Client: My target is SdhE, an FAD assembly factor. Which site are we discussing?

Consultant: A surface of helices and adjoining loops. The structures are modelled, so every binding effect here is a prediction rather than a measurement.

Client: Here is the target: MDYFNKTSLTKKLLYQSKNRGCKEIGLILGKFAEKFLANMDAANLADFALILNQNDIDIYDWITSKTAPPSHLNSKVMLQILSFDINNIEA

And the starting nanobody, numbered sequentially like the target: EVQLLESGGGEVQPGGSLRLSCAASGFTISSYIMSWYRQAPGKQREWVSHIYRRGNTSYAESVKGRFTISRDNAKNTLYLQMSSLRAEDTAVYYCARIRQTETGLDYVWGQGTLVTVKP

Here is the predicted structure of the unmutated complex.
Amino acid sequence: MDYFNKTSLTKKLLYQSKNRGCKEIGLILGKFAEKFLANMDAANLADFALILNQNDIDIYDWITSKTAPPSHLNSKVMLQILSFDINNIEA
Amino acid sequence: EVQLLESGGGEVQPGGSLRLSCAASGFTISSYIMSWYRQAPGKQREWVSHIYRRGNTSYAESVKGRFTISRDNAKNTLYLQMSSLRAEDTAVYYCARIRQTETGLDYVWGQGTLVTVKP
């Protein structure tokens, strides 16, 4: 992935993170993306894109630990999202 | 201080079983994602299993159906029940606590416990 395509991709993923049908998911994913997206490598960006293509109900269930994510989505980025605590992230 | 201490490793025959324990101190295990990893000689450390904060679990495909992660919150102890053991399960097994920080994921590791599967 070249520099131009990475910049376009990160803008797209940030938009997708913030603009969800479920407001709570948009807040969580939006804050996560604002903090970590710029520093993701190409593999992590691809994994993040795959997660963002899942429906909000499944994402919500994973974030709230109601269900475990499927093994093919259980990447480093998924673990970062599941470990992200929007209320407890400050230093 | 945060510490993880694994125990229960040893030698076992193929098809045998072992239960690994990980005693945690300095934090409450139910507040974190807890995990088992393993490292065979000359190989990269690989993920085995997670137990999530609510108690739901996930497994690497290579161990699914043979290994069970669990915890005892009253004893602050994580477990890995291993059954139908195979030669490829030979590794040092590590307990891990996972926390998201400002700079990424933070892992606390135990020292590991050796599991050897020999005929």
């Amino acid at each position: 992935m070249d520099y131009f395509n990475k910049t376009s991709l990160t803008k797209k993923l940030l938009y997708q993170s913030k603009n969800r049908g479920c407001k709570e998911i948009g807040l969580i994913l939006g804050k996560f993306a604002e903090k970590f997206l710029a520093n993701m490598d190409a593999a992590n960006l691809a994994d993040f894109a795959l997660i963002l293509n899942q429906n909000d109900i499944d994402i919500y269930d994973w974030i709230t630990s109601k269900t475990a994510p499927p093994s093919h989505l259980n990447s480093k980025v998924m673990l970062q999202i599941l470990s992200f605590d929007i209320n407890n992230i400050e230093a | 201080e945060v510490q993880l201490l694994e125990s229960g490793g040893g030698e076992v025959q193929p098809g045998g079983s072992l239960r690994l324990s990980c005693a945690a101190s300095g934090f409450t295990i139910s507040s974190y994602i807890m995990s088992w990893y393993r490292q065979a000689p000359g190989k990269q450390r690989e993920w085995v299993s997670h137990i999530y904060r609510r108690g739901n679990t996930s497994y690497a495909e290579s161990v699914k159906g043979r290994f069970t992660i669990s915890r005892d919150n009253a004893k602050n102890t994580l477990y890995l029940q291993m059954s139908s053991l195979r030669a490829e399960d030979t590794a040092v097994y590590y307990c891990a606590r996972i926390r998201q920080t400002e700079t990424g994921l933070d892992y606390v590791w135990g020292q590991g416990t050796l599991v050897t599967v020999k005929p």

Is I98V, in the binder's CDR3, expected to enhance or reduce affinity?

Consultant: It is expected to reduce it. Valine is one carbon smaller, but neither version docks convincingly, so contacts cannot explain the drop. The start remains the incumbent, the best design so far and the basis for the next variant.

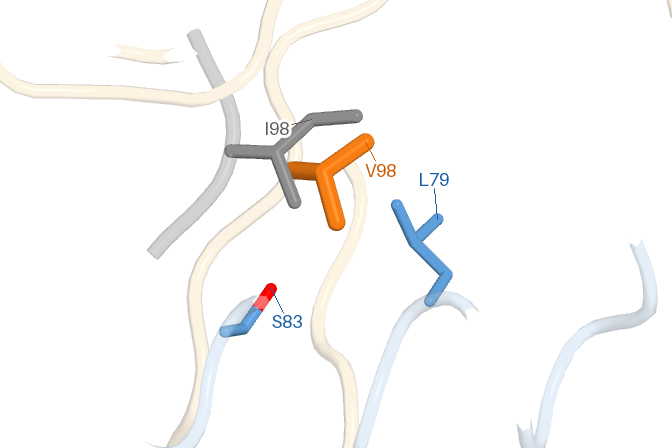
I98V near target Leu79 and Ser83, with the old side chain gray, the new one orange and target residues blue. Throughout, dashed lines are the polar contacts of just the one model drawn; the description keeps to bonds found in a majority of the models.

Client: Would R54N in CDR2, with Q100F in CDR3, be a gain or a loss for binding?

Consultant: A predicted loss. The pair removes a positive charge and adds an aromatic ring, still without a reliable pose. Neither change can be blamed individually.

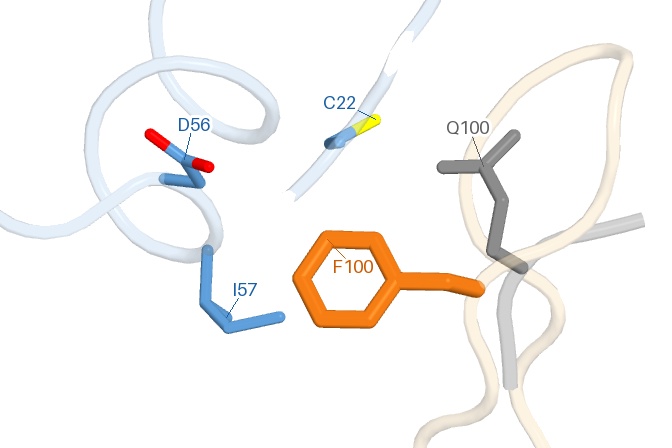
Q100F with target Cys22, Asp56 and Ile57, the old binder laid onto the new pose.

Client: Is R54Q with N56Y an upgrade?

Consultant: No, a modelled downgrade. CDR2 loses a charge and gains a bulky ring, but its placement is too uncertain to say why that hurts.

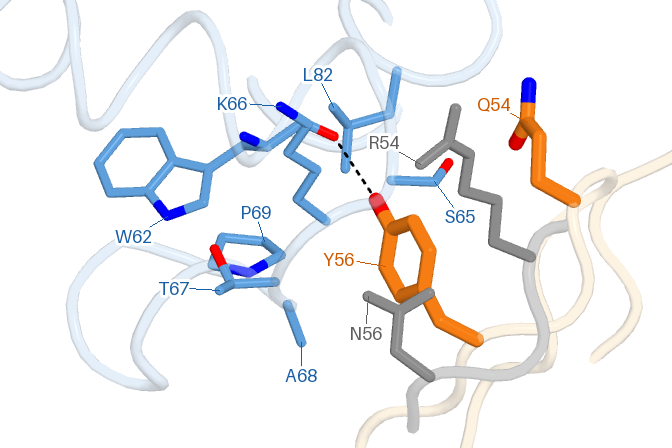
R54Q and N56Y with target Trp62, Ser65, Lys66, Thr67, Ala68, Pro69 and Leu82.

Client: Is it correct that Q100Y outperforms the incumbent?

Consultant: No, it is predicted to underperform. Tyrosine in place of glutamine leaves the binder without a trustworthy interface to interpret. The start stays.

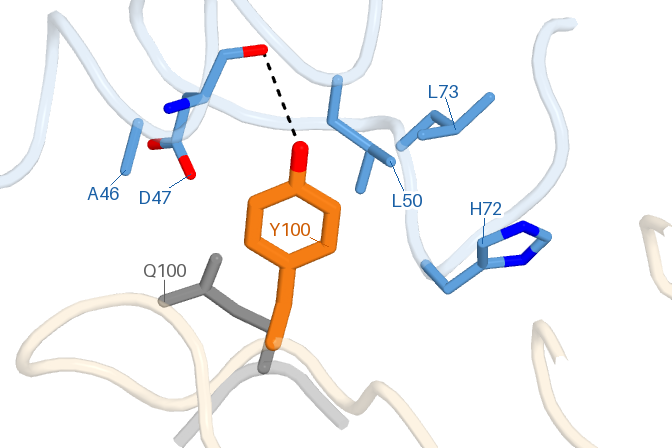
Q100Y with target Ala46, Asp47, Leu50, His72 and Leu73, the old binder laid onto the new pose.

Client: Should N56A with Q100L enhance affinity or reduce it?

Consultant: The pair is expected to enhance it greatly, and becomes the incumbent. A credible pose now appears. Binder Ala56 lies against the target loop at Ser65, Thr67 and Ala68, while binder Leu100 nestles among target Phe32, Phe36, Gln80, Ser83 and Phe84. Plausibly, a small methyl group lets the loop come close and leucine suits the greasy aromatic patch, though this variant alone cannot divide the credit.

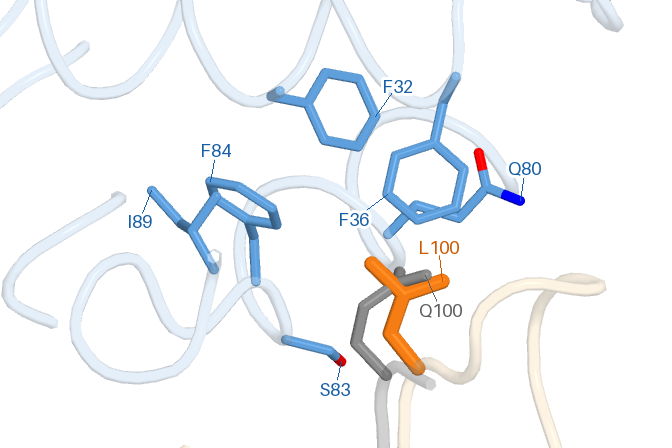
Q100L with target Phe32, Phe36, Gln80, Ser83, Phe84 and Ile89.

Client: Would the reversal, L100Q, be a gain or a loss?

Consultant: A computed loss. Glutamine keeps leucine's other neighbours but misses target Phe32, and its polar amide probably suits the rings less well. The pose survives, though, and this variant differs from the start only by N56A. So Ala56 suffices for a credible pose, and Leu100 adds to it.

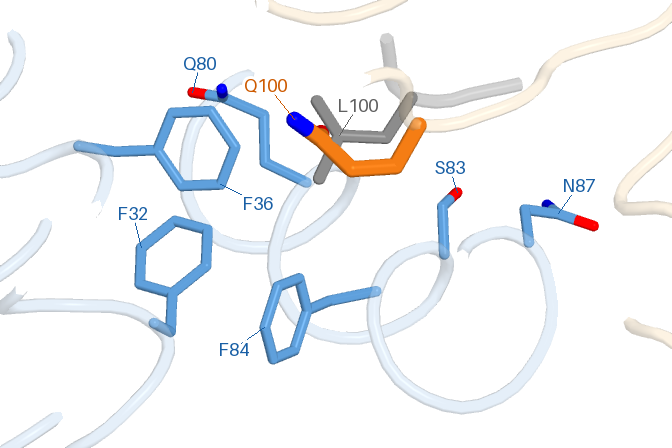
L100Q with target Phe32, Phe36, Gln80, Ser83, Phe84 and Asn87.

Client: Is L100F an upgrade?

Consultant: No, a large predicted downgrade. Leucine touches three target phenylalanines, whereas with phenylalanine here the binder has no dependable placement. Hydrophobicity alone seems insufficient, and the rigid ring may be too large.

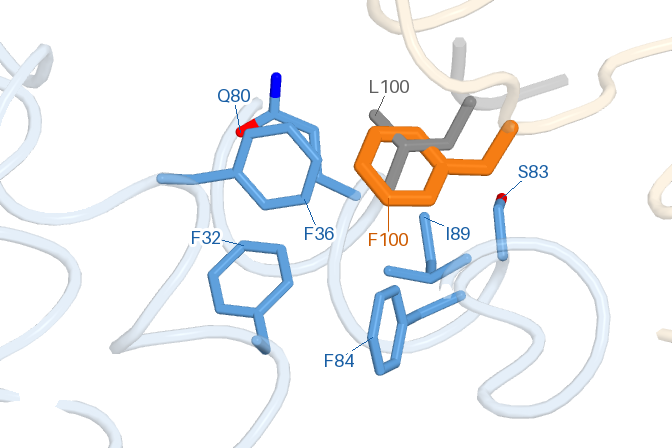
L100F with target Phe32, Phe36, Gln80, Ser83, Phe84 and Ile89.

Client: Does E102D, in CDR3, outperform the incumbent?

Consultant: No, predicted performance is on par. Both acids form a salt bridge with target Lys35, and the shorter aspartate also rests against it. Preserving the charge pair may explain the tie. The binder keeps Glu102.

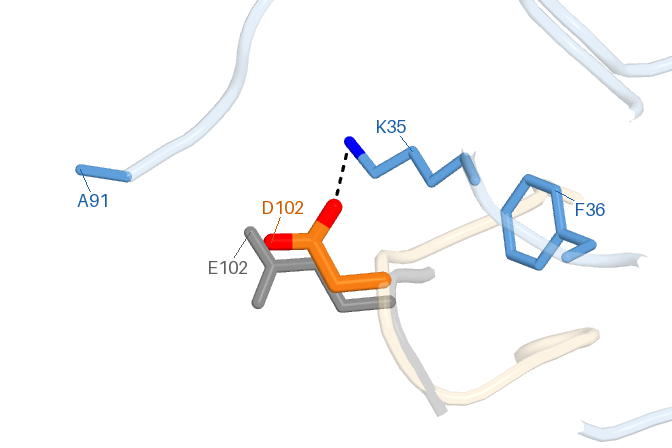
E102D with target Lys35, Phe36 and Ala91.

Client: Is L100T expected to be affinity-enhancing or affinity-reducing?

Consultant: Expected to be neither. Threonine loses target Phe32 but still touches Phe36, Ser83 and Phe84. It hydrogen-bonds to Ser83 and the backbone of Gln80, and adds a backbone-to-backbone bond with Ser83. Binder Leu105 also picks up target Lys76. These gains may offset the smaller hydrophobic surface. Leu100 stays.

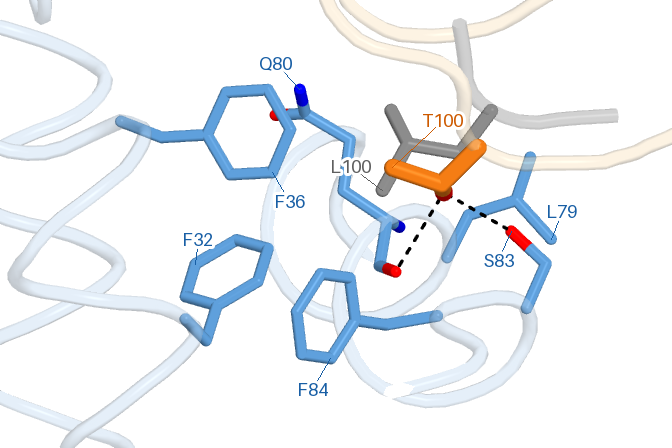
L100T with target Phe32, Phe36, Leu79, Gln80, Ser83 and Phe84.

Client: Would S58R, in CDR2, be a gain or a loss?

Consultant: A heavy predicted loss. Serine only grazes target Ala68 and Asn74. Arginine reaches Ala68, Pro70 and Ser71 and hydrogen-bonds to the backbone of Pro69, but binder Tyr52 loses its contact with Ala68. The long side chain may make its new contacts at the expense of the existing fit.

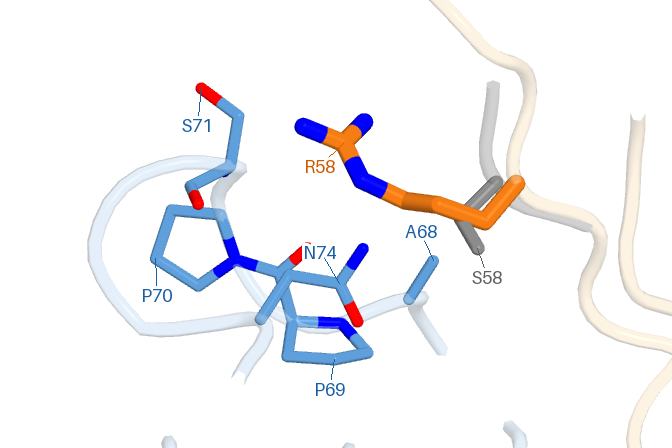
S58R with target Ala68, Pro69, Pro70, Ser71 and Asn74.

Client: Is I33M, in CDR1, an upgrade?

Consultant: No, a steep downgrade in the model. Isoleucine touches target Leu79, Leu82 and Ser83, while methionine keeps only the leucines. Binder Tyr52 and Ala56 both lose target Ala68 as well. Isoleucine's compact, branched shape probably seats this helix in a way that also keeps CDR2 against the loop.

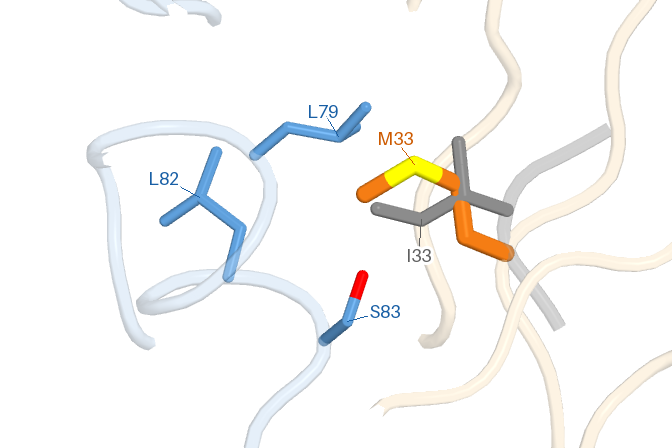
I33M with target Leu79, Leu82 and Ser83.

Client: Is it correct to say that R54G outperforms the incumbent?

Consultant: Correct, it is predicted to bind better and becomes the new incumbent. Arginine leans on target Ser65, whereas glycine hydrogen-bonds to that residue through its own backbone. Having no side chain may give CDR2 the room or flexibility to make that bond.

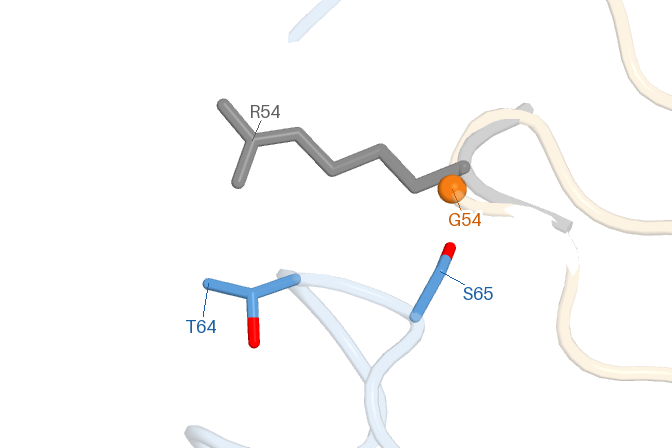
R54G with target Thr64 and Ser65.

Client: From there, should G54T raise or lower affinity?

Consultant: It is expected to lower it sharply. Threonine touches target Ser65 and bonds to its backbone, replacing the bond from glycine's backbone. Binder Ala56 loses target Thr67 and Ala68, and a new hydrogen bond from binder Tyr32 to target Glu90 does not make up the difference. The branched side chain likely levers CDR2 away from the loop.

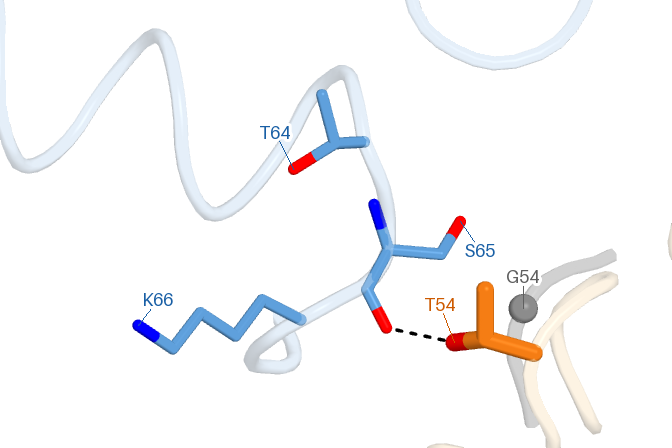
G54T with target Thr64, Ser65 and Lys66.

Client: Would G54P be a gain or a loss?

Consultant: A large computed loss. Proline still touches target Ser65, but the hydrogen bond is gone. Binder Tyr52 loses target Ala68, and binder Ala56 loses both Thr67 and Ala68. Proline has no backbone NH and restricts the chain's shape, either of which could spoil this close approach.

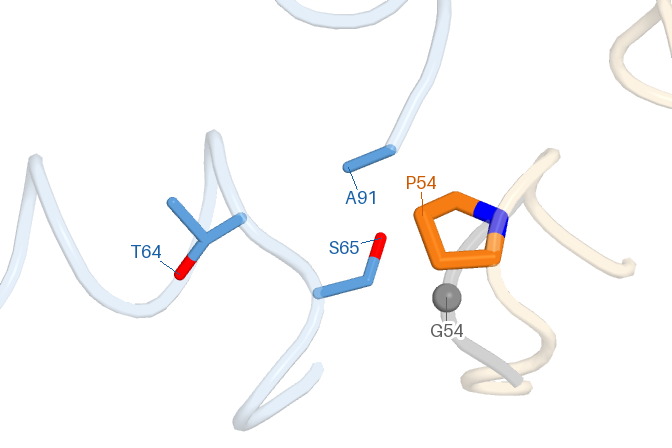
G54P with target Thr64, Ser65 and Ala91.

Client: Is A56K an upgrade?

Consultant: No, a predicted downgrade. Lysine keeps alanine's three loop partners and adds target Lys66, while binder Leu105 gains target Lys76. However, binder Ile33, Ile98 and Leu100 lose target Ser83, Leu79 and Phe32, respectively. Extra bulk, or positive charge beside Lys66, may shift the binder on the helices.

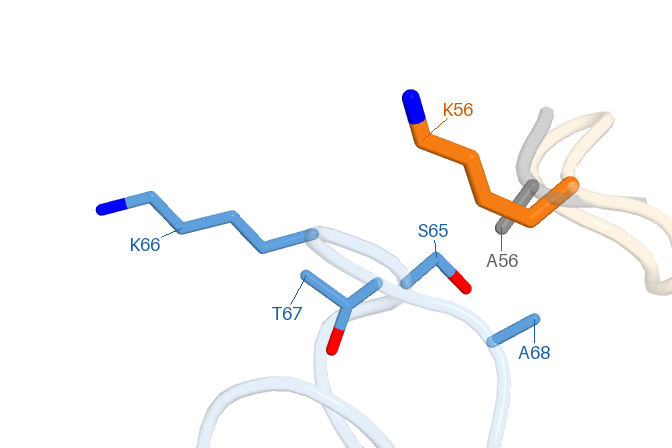
A56K with target Ser65, Lys66, Thr67 and Ala68.

Client: Does Y52S in CDR2, with L105K in CDR3, outperform the incumbent?

Consultant: No, it is predicted to underperform badly, and the pose becomes unreliable. In the incumbent, Tyr52 covers target Ala68, Pro69 and Leu82, and binder Leu105 meets target Leu79 and Gln80. Removing the ring or putting a charge beside Leu79 could each be costly, but their effects cannot be separated here.

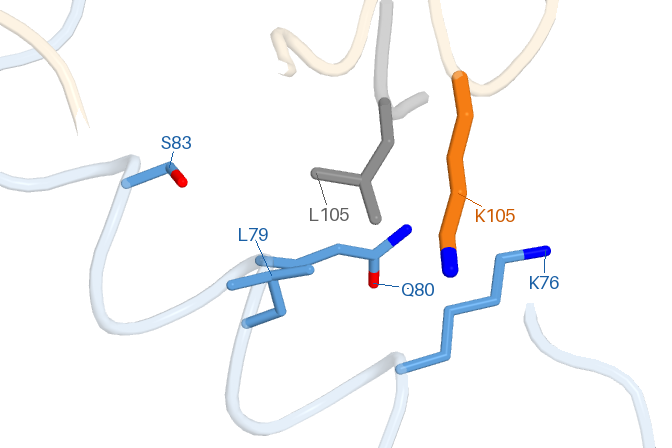
L105K with target Lys76, Leu79, Gln80 and Ser83, the variant laid onto the earlier design's pose.

Client: Which design is best overall?

Consultant: The one carrying R54G, N56A and Q100L. It is predicted to bind far better than the start, with moderate confidence in its interface.

Its sequence is: EVQLLESGGGEVQPGGSLRLSCAASGFTISSYIMSWYRQAPGKQREWVSHIYRGGATSYAESVKGRFTISRDNAKNTLYLQMSSLRAEDTAVYYCARIRLTETGLDYVWGQGTLVTVKP

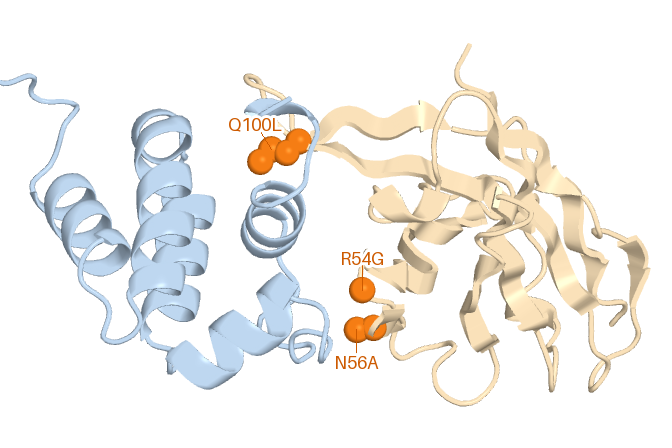
The final complex, with the target pale blue, the binder pale orange and side chains that differ from the start as orange spheres.

Client: So what does this target want from a binder?

Consultant: On the helices, the predictions favor medium-sized, branched hydrophobic side chains. Binder Leu100 fits the patch of target Phe32, Phe36 and Phe84, with threonine a comparable, hydrogen-bonding alternative. Binder Ile33, Ile98 and Leu105, joined by His50, gather around target Leu79.

Against the target loop from Ser65 to Pro69, they favor a close-fitting CDR2: Gly54 for its backbone hydrogen bond, small residues at 56 and 58, and Tyr52 spanning loop and helix.

They disfavor phenylalanine or glutamine at binder position 100, methionine at 33, threonine or proline at 54, and long, positively charged side chains at 56 or 58. Extra contacts at the loop tend to be a poor trade when they cost packing elsewhere.